The target is the tail terminator protein from Rhodobacterales: MIRESDISDALAARLEEVVGIPAIIWENEDAEPNPEEEYIVVELVRLPPQDATLNGDGTVQRGFMQAAVLTELGQLARRGERLAENIAEHFPKALKLAVPGGKITINRPAFIGKGYRDGTHWRVPVHIHYQAS

The starting design is an 85-residue minibinder: NNMTPEEKIQRLWELFNQMNFYKGQLHSAAAEYKYILRRYRNEPDLMSKQERKDAIKRMKELVKEMKVVAKKYKKVAKKFEKAKQ

This is the structural model for those sequences.
Amino acid sequence: MIRESDISDALAARLEEVVGIPAIIWENEDAEPNPEEEYIVVELVRLPPQDATLNGDGTVQRGFMQAAVLTELGQLARRGERLAENIAEHFPKALKLAVPGGKITINRPAFIGKGYRDGTHWRVPVHIHYQAS
Amino acid sequence: NNMTPEEKIQRLWELFNQMNFYKGQLHSAAAEYKYILRRYRNEPDLMSKQERKDAIKRMKELVKEMKVVAKKYKKVAKKFEKAKQ
């Protein structure tokens, strides 16, 4: 079994490679950034593992990461969308990331959700679905 | 129910986004509440009598709004946890 902390570390490290990416904050942080600041909020959602074989040795860990782009209100929504597109392009389907004990595979095209207001910011969510085995 | 694997994943993303939408509404209401309260407590000499009355009224409206949104959030969160099964 792959450690969940290694999965989150690998996904975060890949996300940090996106050119021009603003500061990354995890969703569980109690932060109140300035309205003028841009940042990425990351949340990892684990799903129940999936058995691949009857003998149970093919267990597949799975879930998704949401990388939400937060930009200043009053800017055109296109800025948040462009950053979201850069993130999505950096996580193409079939991408593989090495981790201790196996690999992470991005098993779906990244999905960019509808933007909306979140406090003093505009939020554009990016969903990155993965499996690990 | 005969959802395909892809439909199930899309459902999960929709529920998760709906949860975060309600959290965003709570975050927005809390930010406005904090701003009004800070001004009311720390800068009262910069507010007219009417502005002080309006501030109290608005803060009460925000508390009521937050209670409604929190209930909606809890309902969607239960659906999300069930859908993860």

The site lies across target strands carrying V45, F64, Q66, H127 and H129, bordered by loops carrying L47, R108 and G119. The binder's first helix makes most of the contacts, and its second adds F80 and K84. All structures and binding outcomes here come from computation, not laboratory measurement. Each variant changes the reference, the best design so far.

## Variant 1: I9V+F80K

The I9V+F80K variant looks like a far worse binder than the reference in the prediction. In the starting design, I9 rests against target R108 and H129, and F80 covers target V45 and F64. The variant has no reliable placement. Putting a charge against nonpolar residues is a plausible cause, though the shorter valine may contribute.

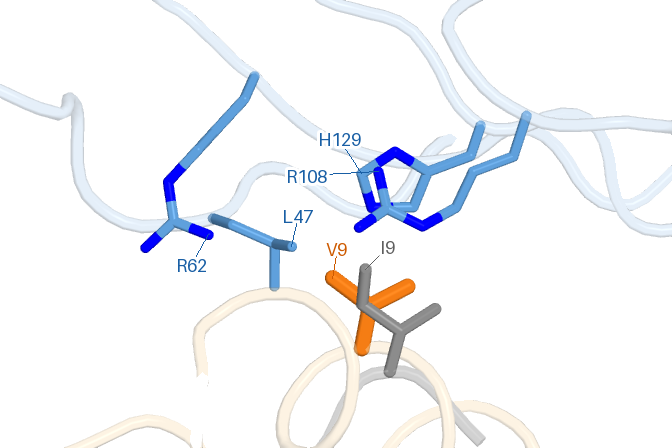
I9V laid onto the reference pose near L47, R62, R108 and H129, with the old side chain gray, the new one orange and target residues blue. Dashes in these pictures mark polar contacts in a single prediction; the text counts only contacts that most of the models share.

## Variant 2: F80T

If the binder undergoes F80T, its complex is predicted to form far less readily. Again no dependable pose emerges, and this time position 80 alone is responsible. Small, polar threonine probably cannot replace the ring's cover over target V45 and F64.

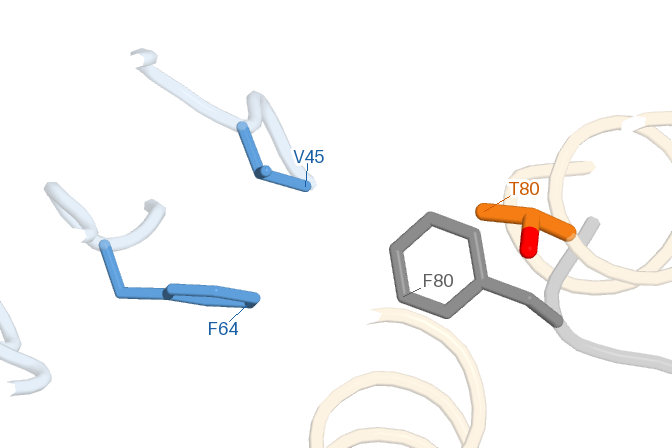
F80T beside target V45 and F64.

## Variant 3: S28T

Relative to the reference, S28T gives a better predicted binder. Threonine keeps serine's hydrogen bond to the backbone of target G119 and adds contact with target R117. Its extra methyl group seems to supply packing without sacrificing the hydroxyl. S28T is carried forward.

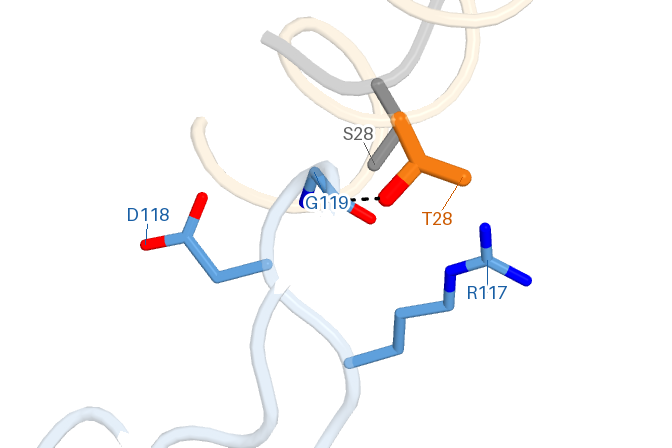
S28T beside target R117, D118 and G119.

## Variant 4: L12M+K23D

L12M+K23D likely makes binding far looser, according to the model. L12 lay against target L47, and K23 formed a salt bridge with target E27 in the starting design. Aspartate could turn that attraction into repulsion, but the pose is too uncertain to separate this from the effect of methionine.

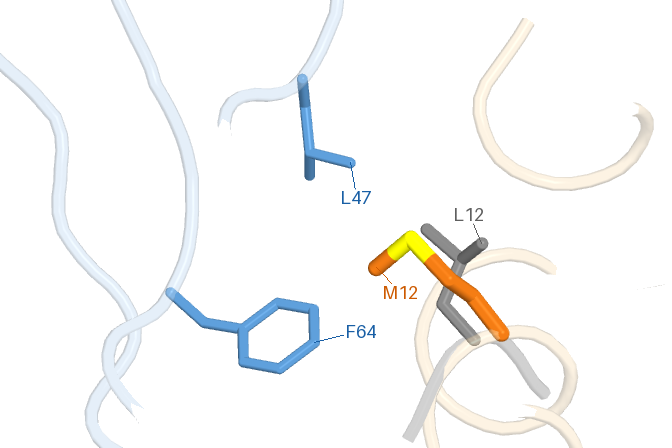
L12M near target L47 and F64.

## Variant 5: N20Q+F80Q

For N20Q+F80Q, the model reports severely impaired binding. In the reference, N20 hydrogen-bonds to target Q66 and makes a backbone hydrogen bond with target Y116, while F80 meets target V45. No credible pose remains. Losing the ring could explain this alone, so we learn little about position 20.

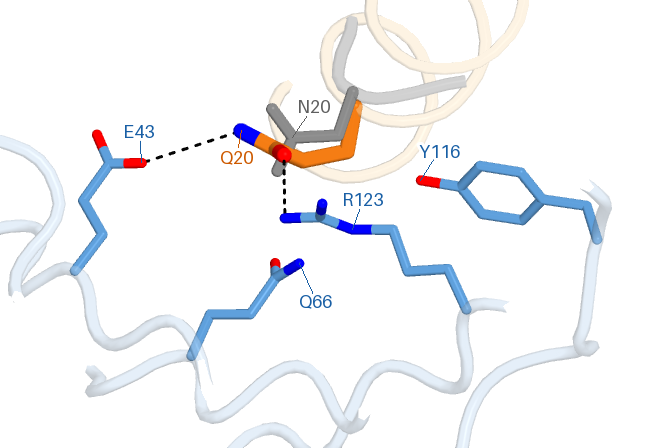
N20Q among target E43, Q66, Y116 and R123.

## Variant 6: N17L+T28Q

The N17L+T28Q variant looks far worse than the reference in the model, which cannot place it reliably. Leucine cannot make N17's hydrogen bonds to target Q66 and H127. Glutamine replaces the compact hydroxyl-bearing side chain that reached target G119. Either change could be responsible.

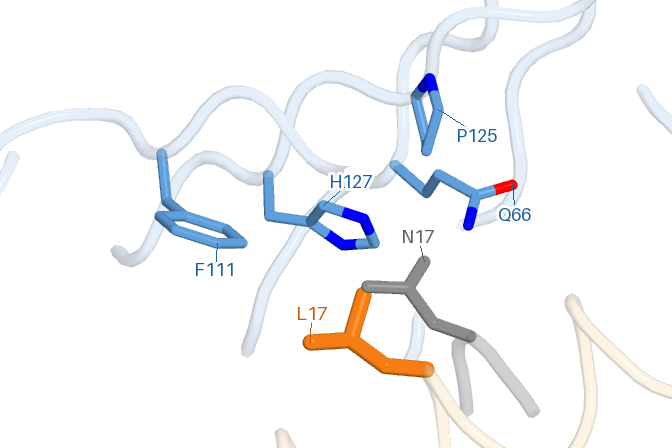
N17L near target Q66, F111, P125 and H127.

## Variant 7: K34H+F80Y

With K34H+F80Y, the complex is expected to form much less readily. Histidine loses K34's faint contact with target E32, and tyrosine only grazes target V45. Since every replacement of F80 so far adds polarity and fares badly, this spot probably prefers a wholly nonpolar ring, although K34H clouds the comparison.

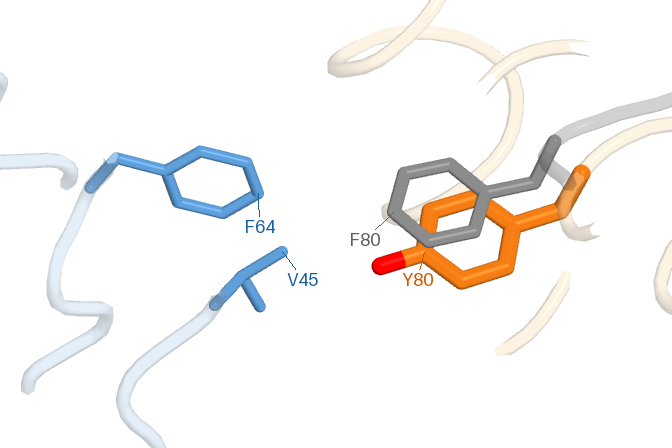
F80Y beside target V45 and F64.

## Variant 8: W13D+H27R

W13D+H27R makes a better binder than the reference in the prediction. W13 lay across target F64, F111, H127 and H129. Aspartate gives up some packing but hydrogen-bonds to both histidines. At position 27, a hydrogen bond to target D118 gives way to salt bridges with target D118 and E27, despite the like charge of target R123 nearby.

Binder F16 and N17 also gain contact with target H127 and P125, respectively. Both changes plausibly improve polar pairing, but neither can take sole credit. Both are carried forward.

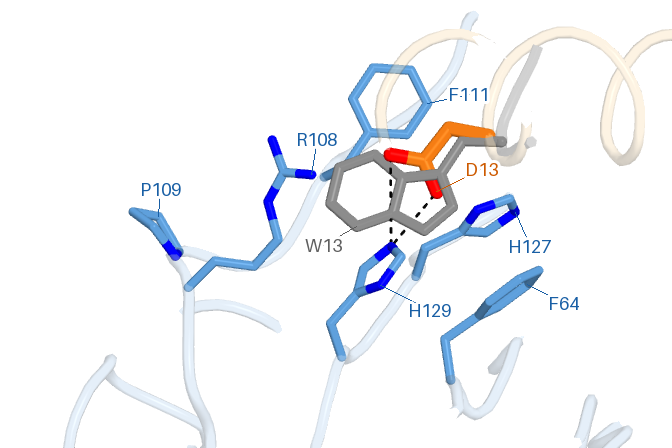
W13D near target F64, F111, H127 and H129.

## Variant 9: I9A+F21I

I9A+F21I likely leaves modelled binding neither tighter nor looser. Alanine still touches target R108 but loses H129, and isoleucine takes over F21's contact with target Y116. Binder N17 also loses its hydrogen bonds, so these appear dispensable here. The reference stays.

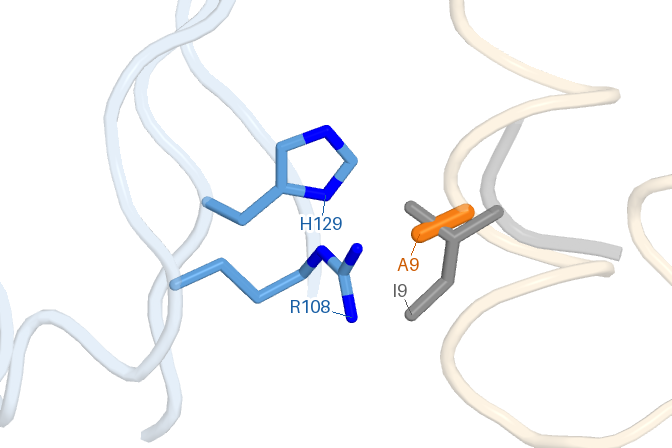
I9A beside target R108 and H129.

## Variant 10: R27N+A31T

The model finds binding essentially unaltered by R27N+A31T. Asparagine trades the salt bridges for a hydrogen bond to target D118 and removes the like charge near target R123. Position 31 still only brushes the loop at target T120. A neutral partner for D118 may therefore suffice, but the reference is retained.

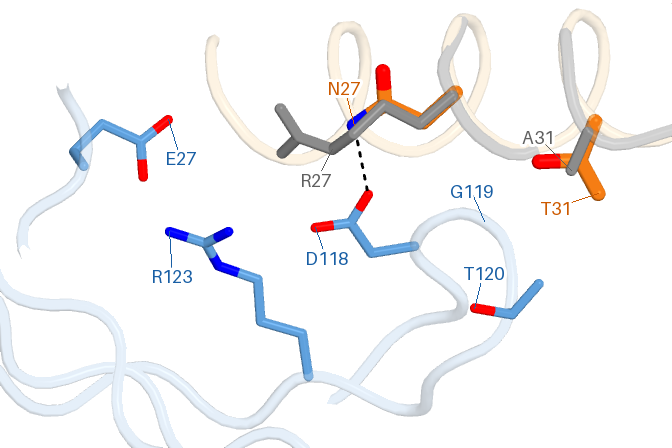
R27N+A31T near target E27, D118, G119, T120 and R123.

## Variant 11: R27P+A31S

The R27P+A31S variant looks like a worse binder in the prediction. Neither new residue holds a contact, and binder T28 loses its hold on target R117 and G119. Proline cannot donate a hydrogen bond to target D118 and tends to distort helices, which could explain the damage next door.

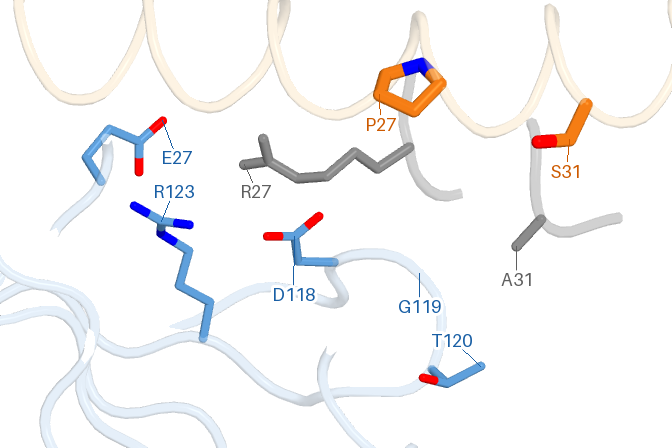
R27P+A31S near target E27, D118, G119, T120 and R123.

## Variant 12: E6K+D13T

If the binder undergoes E6K+D13T, its complex is predicted to form less readily. Lysine replaces E6's salt bridge to target R108 with a glancing contact between like charges. Threonine touches target H127 but loses D13's hydrogen bonds to the histidines. Binder F16, N17 and F80 also shed contacts. Both lost acids may matter.

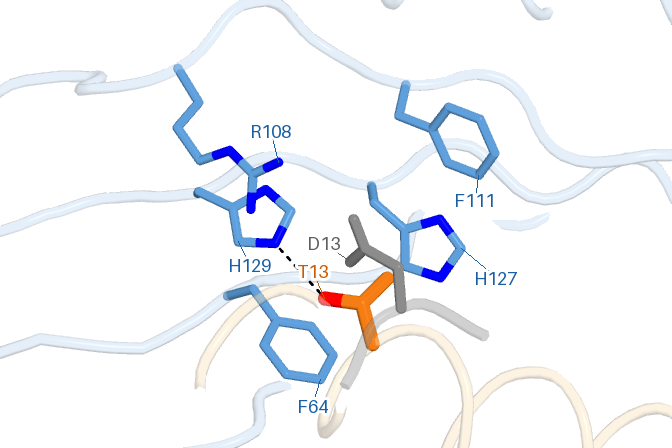
D13T near target F111, H127 and H129.

## Variant 13: E6R+T28A

Relative to the reference, E6R+T28A yields a poorer predicted binder. Arginine cannot pair with target R108 as E6 did, and alanine lacks the hydroxyl and reach that engaged target G119 and R117. Neither stays in contact, and their separate costs are unknown.

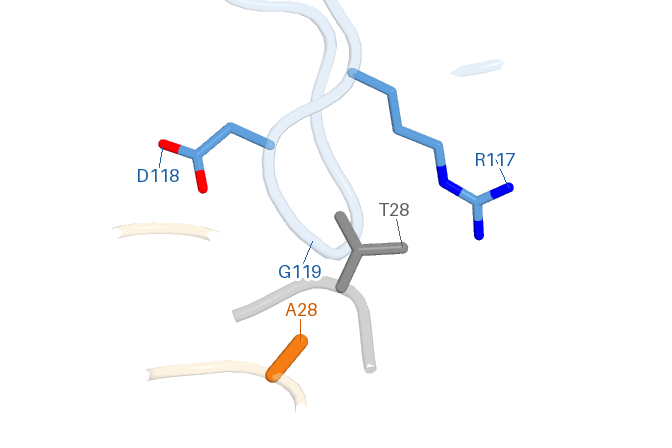
T28A beside target R117, D118 and G119.

## Variant 14: L12F

L12F likely makes the binder far looser, by the model's estimate. Phenylalanine still meets target L47, but binder F80 loses target F64 and binder K84 loses L47. The bulkier ring may displace the second helix, showing how a change can preserve its own contact while disturbing others.

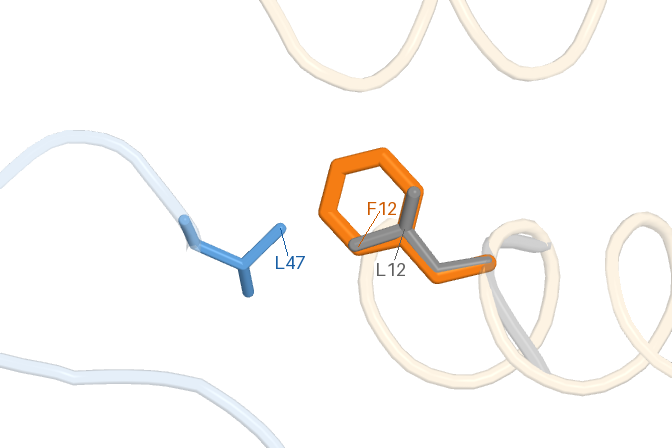
L12F beside target L47.

## Variant 15: E6Q+N17R

For E6Q+N17R, the computed result is badly impaired binding. Glutamine reduces the salt bridge with target R108 to a hydrogen bond. Arginine loses N17's bonds to target Q66 and H127 and only skims G113, K114, Y116 and P125. Binder N20 loses its bond to Q66 too. Since N17's bonds were dispensable in variant 9, arginine's size or charge may be the greater problem.

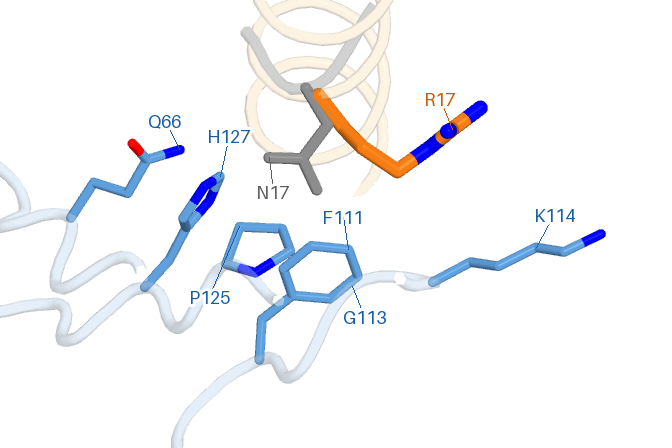
N17R near target Q66, G113, K114, P125 and H127.

## Variant 16: G24Y+R27E

The G24Y+R27E variant looks like a far worse binder, with no trustworthy predicted pose. Binder G24 formed a backbone-to-backbone hydrogen bond with target G119, a close approach that tyrosine could obstruct. Glutamate also brings negative charge toward target D118 and E27. Crowding, repulsion or both may be at work.

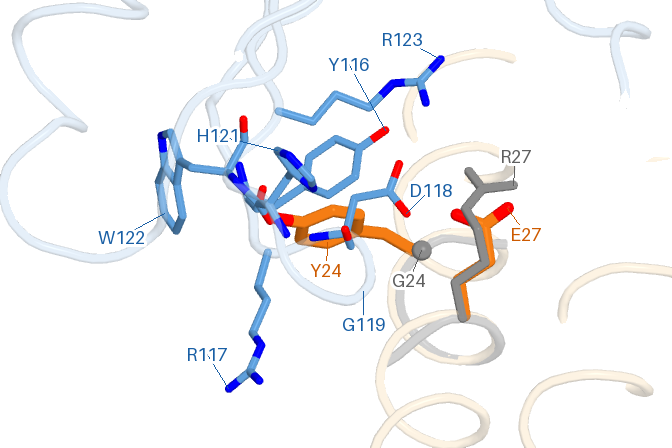
G24Y+R27E laid onto the reference pose near target Y116, R117, D118, G119 and R123.

## Variant 17: Q10D+K84R

With Q10D+K84R, the complex is expected to form more readily. Q10 had no lasting contact, whereas aspartate forms a salt bridge with target R108. Position 84 leaves target L47 for light contact with V45, R46 and P48.

The first helix's contacts shift too. Binder P5 gains target R62, and K8 and I9 gain L47, while L12 loses L47, I9 loses R108 and D13 loses F111. The new salt bridge is an appealing explanation, but it is not isolated. Both changes are kept.

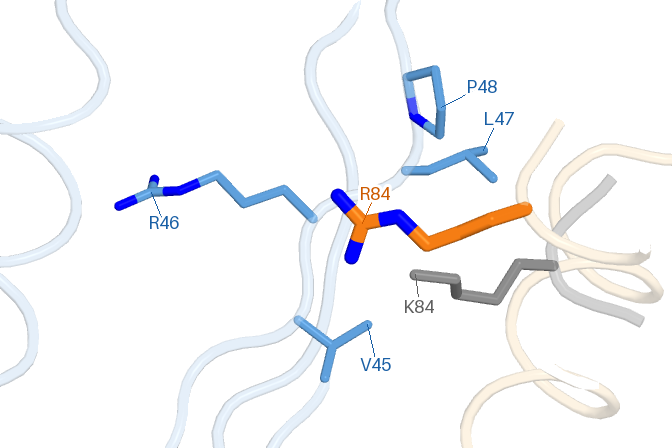
K84R near target V45, R46, L47 and P48.

## The final design

The best design overall carries Q10D+W13D+H27R+S28T+K84R: NNMTPEEKIDRLDELFNQMNFYKGQLRTAAAEYKYILRRYRNEPDLMSKQERKDAIKRMKELVKEMKVVAKKYKKVAKKFEKARQ

It is predicted to bind far better than the starting design, with a confidently modelled interface.

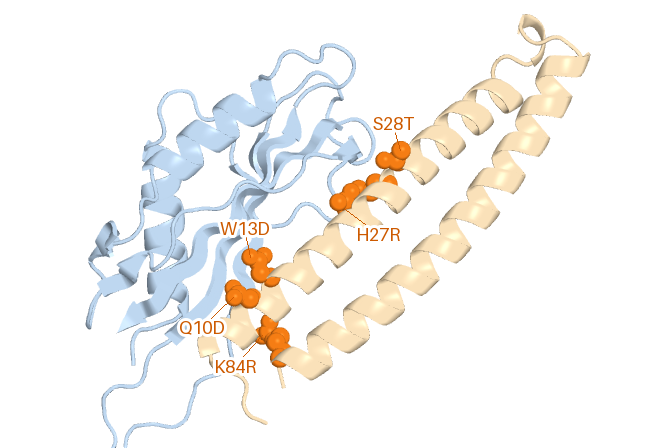
The final complex, with the target pale blue, the binder pale orange and side chains changed from the start as orange spheres.

## What this target wants

The predictions favor a nonpolar center with matched polar groups around it. Binder F80 against target V45 has direct support. F16, never varied, covers target V45 and F64, while N20 hydrogen-bonds to target E43 and Q66. Smaller side chains at binder positions 9 and 21 appear tolerable.

At one end, the predictions favor acids near target R108, at binder positions 6 and 10, and aspartate at 13 for target H127 and H129. At the other, they favor arginine or asparagine at 27 for target D118, and threonine at 28 for target R117 and G119.

Single changes argue against threonine at binder position 80 and phenylalanine at 12. Paired changes, less conclusively, argue against other polar residues at 80, positive charge at 6, leucine or arginine at 17, acids at 23 or 27, bulk at 24 and proline at 27.